# Shaping a minibinder around a target tryptophan

A tryptophan lies at the heart of this site, its broad ring flanked by nonpolar side chains, with charged residues farther out. It belongs to the target, a polymerase beta nucleotidyltransferase domain-containing protein from unclassified Candidatus Aminicenantes. Every structure and outcome here is computed, and none rests on a binding measurement.

Target sequence: MKKEIIKKIQEHLSLRKEILFAYLYGSFLEGKDFKDIDVGIYLDEEKLTRIDSIDYEITLSLSLQKEIKIPFDVKIINLAPLSFKYHVTLGYLLFCRDEAKREEFLCHTWMLYFDFLPAAKNYLKEVLYD

The starting binder, a helical protein of 89 residues: SEELEELLEVLKEVVEKLDDPDVTDEELDEVAEKLEEAADAYAEQQDDILAEQFADRFKVYKAMKRKTGNHKYALALYAPAVLTVIQSQ

Predicted complex (target, then binder):
């Protein structure tokens, strides 16, 4: 069931060439009780400048819901808050058509999220030894 | 689980290597590979989706190492990504 739903999401999103890569995240991914399926999308930068982001998110969410019969919450991640970008990119990669752009986004997001080596080490120590 | 306990022990080993002022790039690469193997073993007990998440994290680690040339920094970003997913389970 979960894998079958993921395949439908992948097929639906992959038809949209403006989406360079996308992630599944949130309670559906984690196997928890959920009200909707959370999807983060990274859009081609040229397309992003031409659209109403809120309208795009709502329209795509409704399109997915129509096909899959489950509510969706689609978010564009290009310029999202740092903490949100980090969390979304820890999810499940649905697809990617531009690996160079994805690597750039991930490296930049993860490097900024931890800022410096000491911050990353402190996080590990706090979780592992507390 | 036994696999989770081993994964957490390897993460502690990562912290030790990150704190070692004399650590070599070879030692950092070795513990990163141990972490990947432990994460894969744990994911095999859970599901294919988690296994794919961990495989992608290692791919990103390799990309970070390539882009930065800094093995310690790449490992320092990779290990939290593994730990955070465990916490969300």
């Amino acid at each position: 069931m979960k894998k079958e739903i993921i395949k439908k999401i992948q097929e639906h999103l992959s038809l949209r060439k403006e989406i360079l890569f996308a992630y599944l995240y949130g309670s559906f991914l984690e196997g928890k009780d959920f009200k909707d399926i959370d999807v983060g999308i990274y859009l081609d930068e040229e397309k992003l400048t031409r659209i109403d982001s809120i309208d795009y998110e709502i329209t795509l969410s409704l399109s997915l819901q129509k096909e899959i019969k489950i509510p969706f919450d689609v978010k564009i991640i290009n310029l999202a808050p740092l903490s949100f970008k980090y969390h979304v990119t820890l999810g499940y990669l649905l697809f990617c058509r531009d690996e160079a752009k994805r690597e750039e986004f991930l490296c930049h997001t993860w490097m900024l999220y931890f800022d410096f080596l000491p911050a990353a080490k402190n996080y590990l120590k706090e979780v592992l030894y507390d | 689980s036994e696999e989770l306990e081993e994964l957490l022990e390897v993460l502690k080993e990562v912290v030790e290597k990150l704190d070692d002022p004399d650590v070599t790039d070879e030692e950092l690469d070795e513990v990163a590979e141990k972490l990947e193997e432990a994460a894969d073993a744990y994911a095999e007990q859970q599901d294919d989706i988690l296994a794919e998440q961990f495989a992608d994290r290692f791919k990103v680690y390799k990309a970070m190492k390539r882009k930065t040339g800094n093995h310690k920094y790449a490992l320092a970003l990779y290990a939290p990504a593994v730990l955070t997913v465990i916490q969300s389970q």

Binder helices 3 and 4 meet over that tryptophan, Trp110, while helix 1 lies along the target's C-terminal helix. Each variant is built on the running best, initially the starting design, and compared with it.

## The nonpolar contacts of helix 3

The first variant is Ile49Lys + Ala76Tyr. Binder Ile49 rests against target Lys2, Ile6 and Tyr92, while Ala76 only grazes target Leu117 and Ala120. Within the binder, this change is predicted to decrease affinity sharply, and it is dropped. The model finds no reliable placement for the binder. A lysine may be repelled by the target's Lys2, or a tyrosine may not fit where alanine sat, but the two effects cannot be separated.

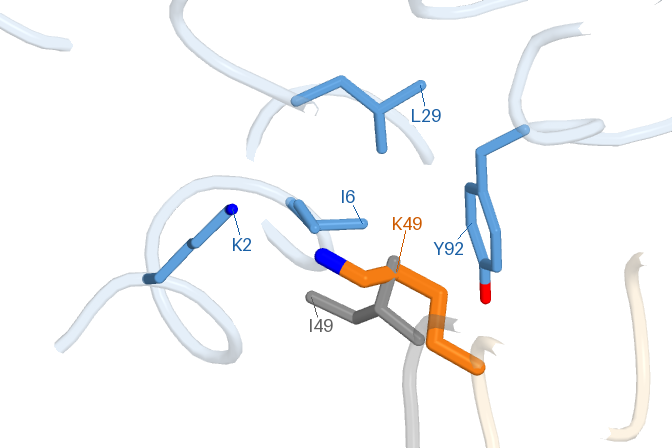
Ile49Lys beside target Lys2, Ile6, Leu29 and Tyr92, with the old side chain in gray, the new one in orange and target residues in blue. Here and below, any dashes link polar atoms that lie close in one sampled model; the text follows the consensus of the predictions, so the two can differ.

Leu18Phe + Asp19Glu + Ile49Val revisits position 49 along with helix 1, where Leu18 touches target Lys121 and Asp19 forms salt bridges with Lys121 and Lys125. Relative to the running best, this variant is predicted to bind worse. Phe18 extends to target Leu117 and Leu124, but Glu19 pairs only with Lys125 and Val49 reaches only Tyr92. The lost contacts may outweigh the added ones, and the starting design stays.

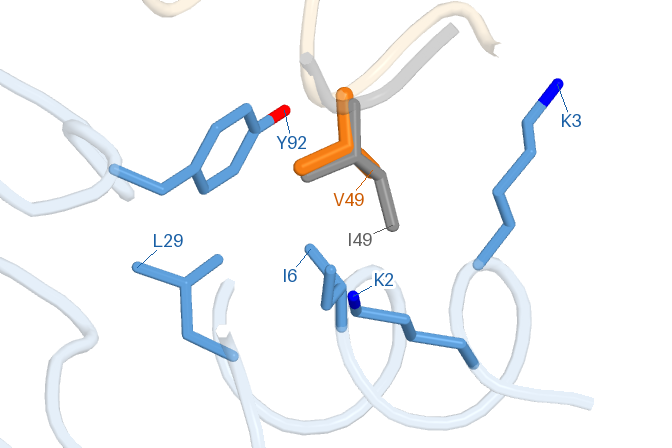
Ile49Val with target Lys2, Lys3, Ile6, Leu29 and Tyr92.

Met64Arg replaces a side chain lying against target Cys107 and Trp110. Its predicted effect on binding, judged against the running best, is a large reduction, so it is set aside. No dependable complex emerges. The likely cause is burial of a charge: arginine must give up water to enter this nonpolar patch, with little in return.

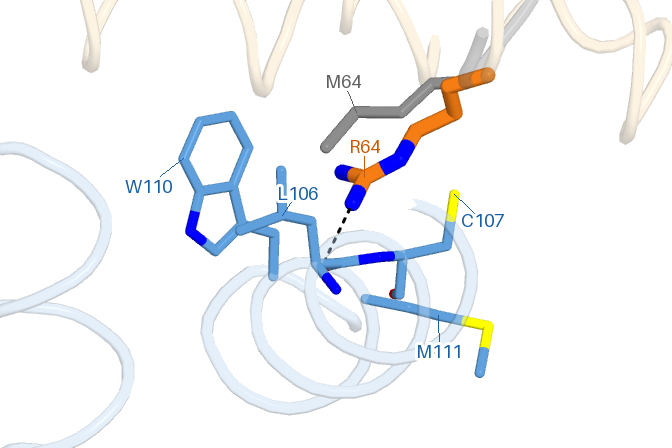
Met64Arg with target Leu106, Cys107, Trp110 and Met111.

## Helix 4 and the target's aromatic residues

In Ala63Val + Tyr73Leu + Ser88Asn, the original residues touch target Glu103, the Met111 and Phe116 pair, and Glu30, respectively. The change is predicted to leave affinity about where it was, and it is not kept. Val63 and Asn88 retain their partners, whereas Leu73 barely reaches Met111. Packing gained by binder Pro80 and Leu83 may offset this and other losses.

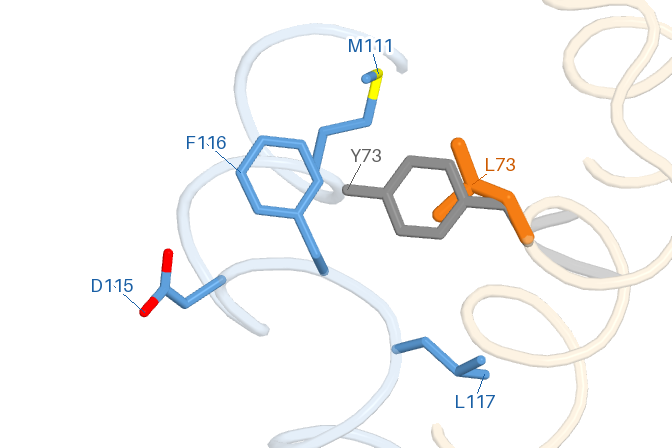
Tyr73Leu with target Met111, Asp115, Phe116 and Leu117.

Pro80Ala alters a helix 4 residue that sits against target Phe114, Tyr123 and Leu124. Relative to the running best, it is predicted to bind better, and it is carried forward. Ala80 keeps the aromatic partners but leaves Leu124, while binder Tyr73 gains hydrogen bonds to the target backbone at Asp115 and Phe116. Proline lacks the backbone NH that a regular helix needs, so replacing it plausibly lets helix 4 settle more comfortably.

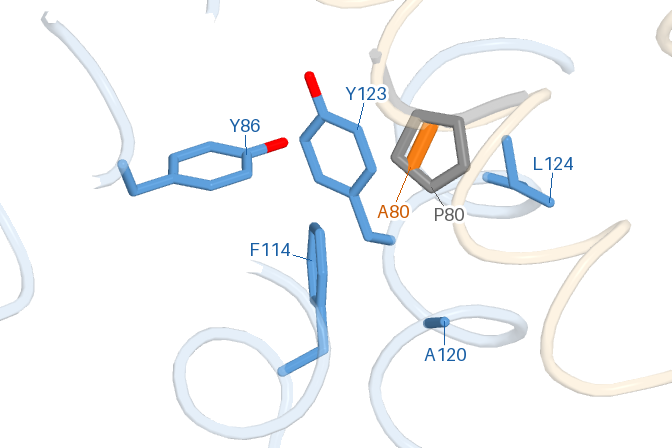
Pro80Ala with target Tyr86, Phe114, Ala120, Tyr123 and Leu124.

Next comes Ala63Val + Arg66Lys + Ala81Arg. Ala63 touches target Glu103, Arg66 forms a salt bridge with it, and Ala81 lies against Trp110. The computed effect on binding is a large reduction, and the variant is discarded. Val63 keeps its contact, but Lys66 has no lasting partner. Arg81 stretches over target Tyr86, Leu90 and Trp110 and hydrogen-bonds to the backbone of Thr89. Since Val63 also appeared in a neutral variant, suspicion falls on the lost salt bridge or on a bulky charge in the nonpolar center.

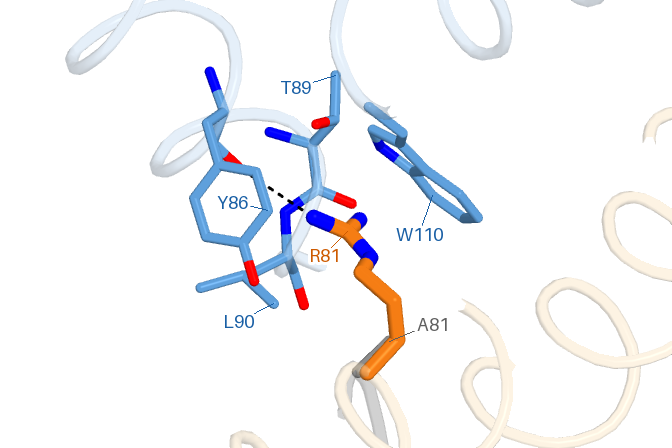
Ala81Arg with target Tyr86, Thr89, Leu90 and Trp110.

Lys67His + Tyr73Phe + Ala80Ile changes Lys67, which lies on target Glu103 and Cys107; Tyr73, which packs and hydrogen-bonds along the stretch from Met111 to Leu117; and Ala80, against Phe114 and Tyr123. These mutations are not predicted to alter affinity appreciably, so the running best stands. His67 keeps its partners, Phe73 packs as before without the hydrogen bonds, and Ile80 adds target Ala120 and Leu124. Either those bonds matter little or the extra packing compensates. Position 80 appears to have room for more than alanine.

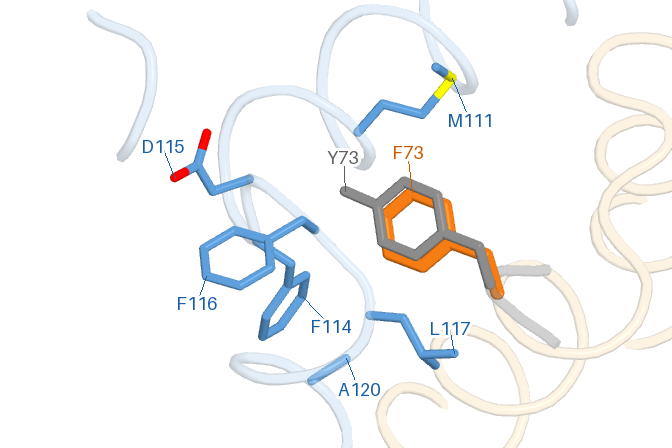
Tyr73Phe with target Met111, Phe114, Asp115, Phe116, Leu117 and Ala120.

## The polar rim and the adjoining core

Gln45Glu changes a helix 2 residue with no regular target contact. Relative to the running best, it is expected to bind about the same, and it is not adopted. Glu45 also stays clear of the target, which presumably explains why the added charge matters so little.

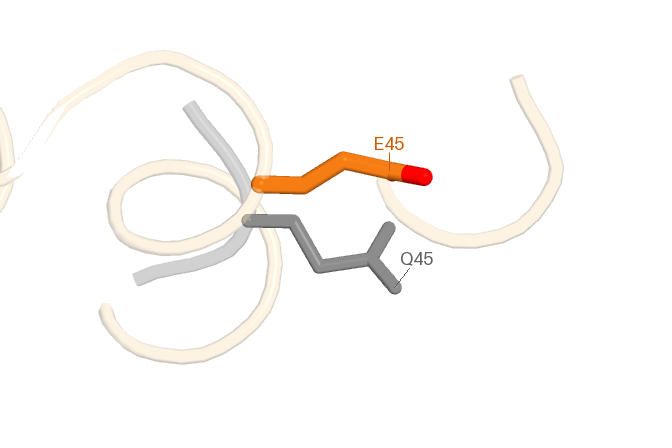
Gln45Glu, with no target residue near enough to be drawn.

Asp56Leu + Leu77His replaces a salt bridge partner of target Arg102 and a leucine nestled against target Met111 and Phe114. The predicted effect is a large reduction in binding, and neither mutation is kept. The model cannot place this binder with confidence. Leucine cannot pair with arginine, and histidine brings polar atoms into a greasy patch, so either could be responsible.

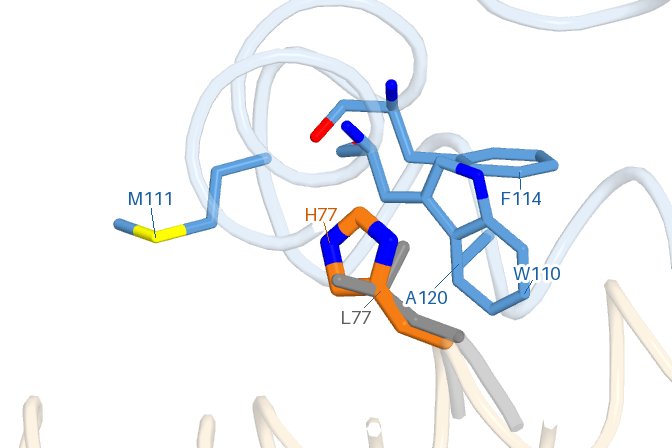
Leu77His with target Trp110, Met111, Phe114 and Ala120.

Lys59His + Val60Met + Leu77Phe returns to that leucine. It also changes Lys59, which pairs with target Glu99 but sits near the like charge of Arg102, and Val60, which touches Leu106 and Trp110. The change is predicted to decrease affinity and is dropped. His59 hydrogen-bonds to target Glu99 and Glu103 in place of the salt bridge. Met60 loses Trp110, while Phe77 gains it and loses Met111. Larger side chains may disturb the close fit here, though the missing charge could also contribute.

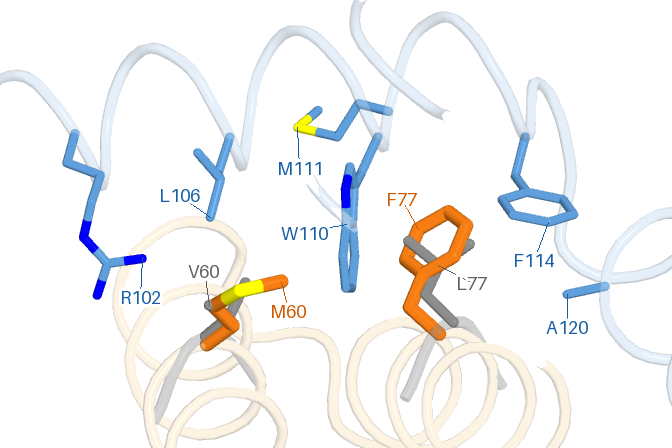
Val60Met and Leu77Phe with target Arg102, Leu106, Trp110, Met111, Phe114 and Ala120.

In Lys12Arg + Glu52Ile, the original lysine lies along target Leu128 and Tyr129, and the glutamate both touches and hydrogen-bonds to target Tyr92. Relative to the running best, this variant is predicted to bind worse and is set aside. Arg12 keeps the same partners, while Ile52 retains only the packing. The lost hydrogen bond is a plausible cause, although it is not tested alone.

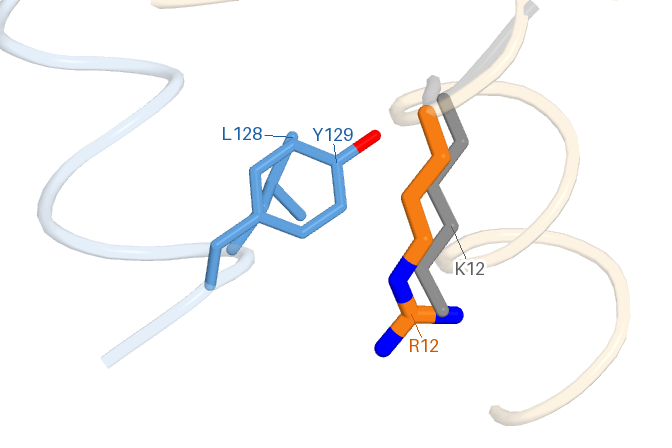
Lys12Arg with target Leu128 and Tyr129.

## The target loop and its neighboring helices

Tyr73Trp enlarges the binder ring that packs against target Met111, Phe116 and Leu117 and hydrogen-bonds to the backbone at Met111, Asp115 and Phe116. Its computed effect on binding is a reduction, so tyrosine stays. Trp73 keeps the packing but loses the hydrogen bonds, and binder Met64 slips off Met111. Phenylalanine lacked those bonds too in a neutral variant, so the bulk of the indole may be the greater problem.

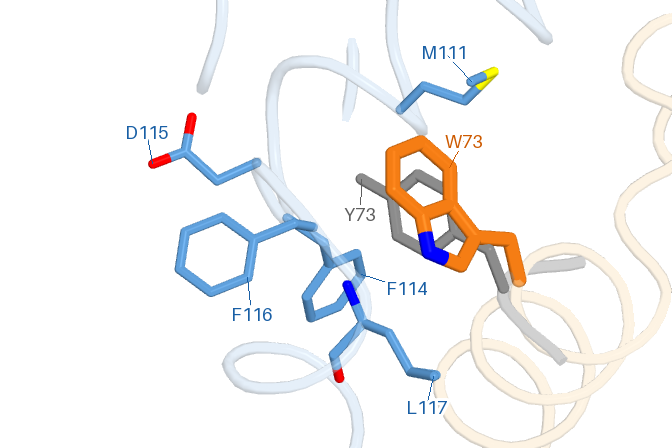
Tyr73Trp with target Met111, Phe114, Asp115, Phe116 and Leu117.

Leu11Phe + Thr84His changes a leucine touching target Leu128 and a threonine that rests on target Leu90 and hydrogen-bonds to Tyr123. This change is predicted to decrease affinity and is not retained. Phe11 still touches Leu128. His84 packs among target Tyr86, Leu90 and Tyr123, with its hydrogen bond now going to Tyr86. Farther away, binder Tyr73 loses its bonds to Asp115 and Phe116, suggesting that one or both new rings nudge the binder out of position.

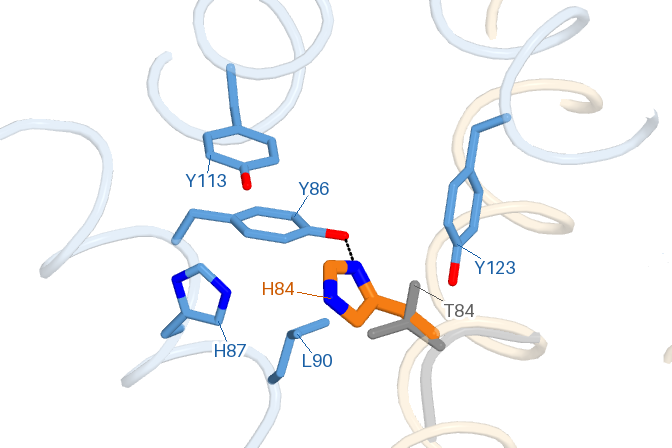
Thr84His with target Tyr86, His87, Leu90, Tyr113 and Tyr123.

## Trp110 and the binder's periphery

Leu7Ala + Arg57Gln combines a residue that has no steady target contact with one that lies on target Leu90 and Trp110 and hydrogen-bonds to the Leu90 backbone. Relative to the running best, this variant is predicted to bind much better, and both mutations are carried forward. Ala7 remains out of contact, Gln57 packs against Trp110 without the hydrogen bond, and binder Leu77 regains Trp110. These contacts hardly explain so large a gain. A neutral side chain may be easier to bury beside the tryptophan, but an indirect effect of Ala7 cannot be excluded.

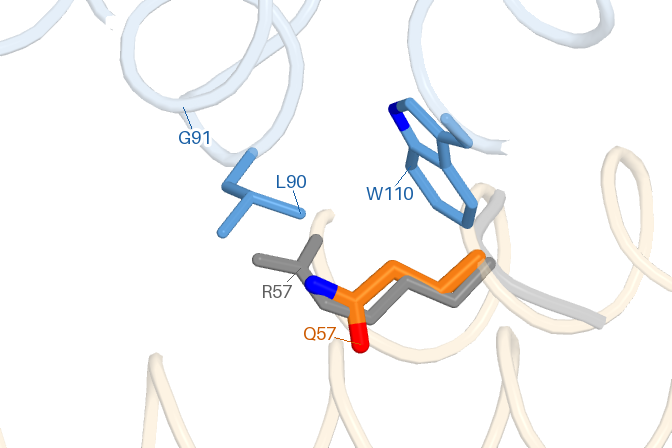
Arg57Gln with target Leu90, Gly91 and Trp110.

Asp47Ser + Met64Ile + Asn70Asp changes two loop residues that make no lasting target contact, plus the methionine now touching target Cys107, Trp110 and Met111. The predicted effect is an improvement, and this variant becomes the running best. Ile64 keeps the same partners, and the loop residues still have none. Elsewhere, binder Lys67 gains a salt bridge with target Glu103, and Tyr73 a hydrogen bond to the Phe114 backbone. Isoleucine is nonpolar, unlike the arginine tried here, and less flexible than methionine, which may help, but the loop mutations could share the credit.

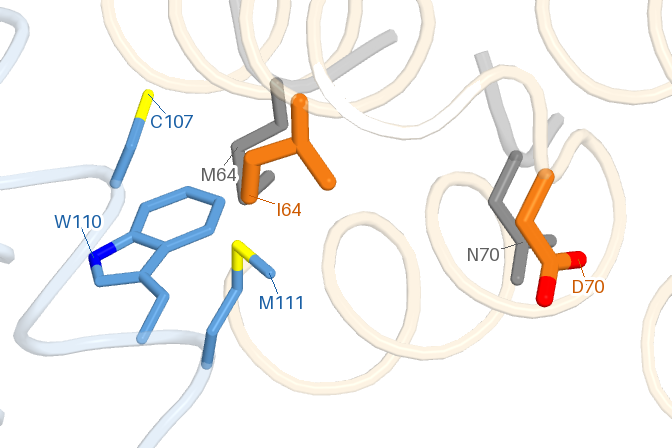
Met64Ile and Asn70Asp, with target Cys107, Trp110 and Met111.

## The flanks of the site

In Ala76Leu + Gln87Phe + Ser88Arg, the original alanine brushes target Leu117, Ala120 and Leu124, the glutamine touches Val127, and the serine touches Glu30 while its backbone hydrogen-bonds to Lys32. The change is predicted to decrease affinity and is dropped. Leu76 packs more fully and reaches target Lys121, Phe87 stays on Val127, and Arg88 adds a salt bridge with Glu30 and hydrogen bonds to target His87. However, binder Leu18 and Asp19 lose their packing on Lys121, and Lys72 leaves Leu117. The added bulk may displace existing contacts.

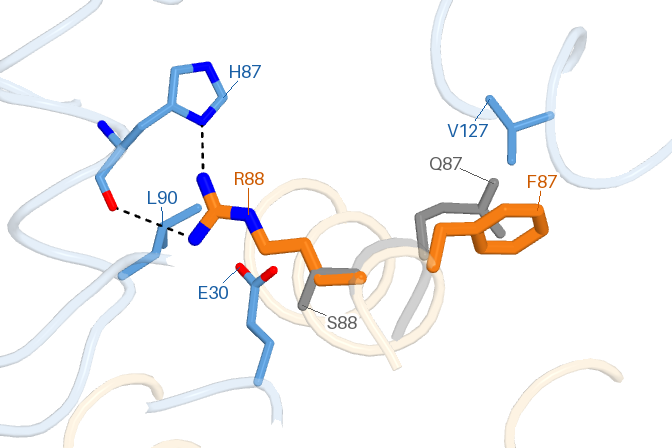
Ser88Arg and Gln87Phe with target Glu30, His87, Leu90 and Val127.

Leu8Ile changes a helix 1 residue that only skims target Leu128. Relative to the running best, it is expected to bind about the same, and it is not kept. Ile8 meets Leu128 more firmly, and binder Gln87 gains a hydrogen bond to target Tyr123, but these peripheral gains apparently count for little.

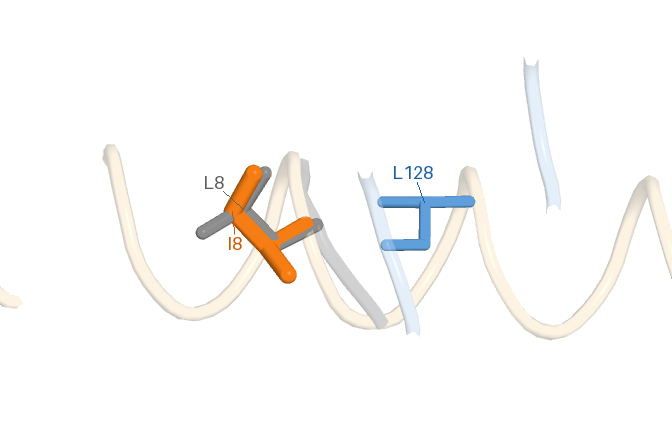
Leu8Ile with target Leu128.

## What this target wants

The best design overall carries Leu7Ala + Asp47Ser + Arg57Gln + Met64Ile + Asn70Asp + Pro80Ala. It has a confidently modelled interface and is predicted to bind far better than the starting design.

Its sequence: SEELEEALEVLKEVVEKLDDPDVTDEELDEVAEKLEEAADAYAEQQSDILAEQFADQFKVYKAIKRKTGDHKYALALYAAAVLTVIQSQ

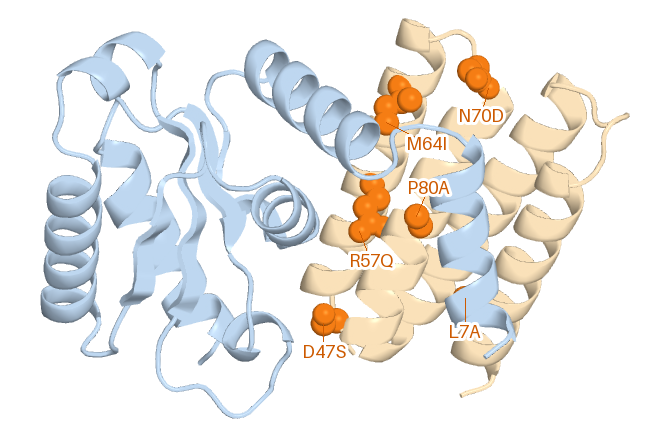
The whole final complex, with the target in pale blue, the binder in pale orange and side chains that differ from the start as orange spheres.

The predictions favor a close, uncharged fit around target Trp110, supplied by binder Gln57, Val60, Ile64, Leu77 and Ala81. Position 64 suits a nonpolar side chain, and position 80, against target Phe114 and Tyr123, prefers alanine to proline. Tyrosine at 73 fits the target loop, with smaller nonpolar residues tolerated in combination. On the flanks, binder Ile49 covers target Ile6 and Tyr92, while Leu11, Val15 and Leu83 cover the patch formed by Leu124, Val127 and Leu128.

Around this core, the favored designs keep complementary charges: binder Asp19 with target Lys121 and Lys125, Asp48 with Lys3, Asp56 with Arg102, Lys59 with Glu99, and Arg66 and Lys67 with Glu103. They also keep hydrogen bonds from binder Glu52 and Thr84 to target Tyr92 and Tyr123.

The clearest things to avoid, according to the predictions, are arginine at 64 and tryptophan at 73, each tested alone. Combined mutations also argue for caution with positive charge at 49 or 81, extra bulk at 60, 76, 77 or 84, and the loss of polar partners at the rim. Added contacts alone are a poor guide, since several variants gain them and are still predicted to bind worse.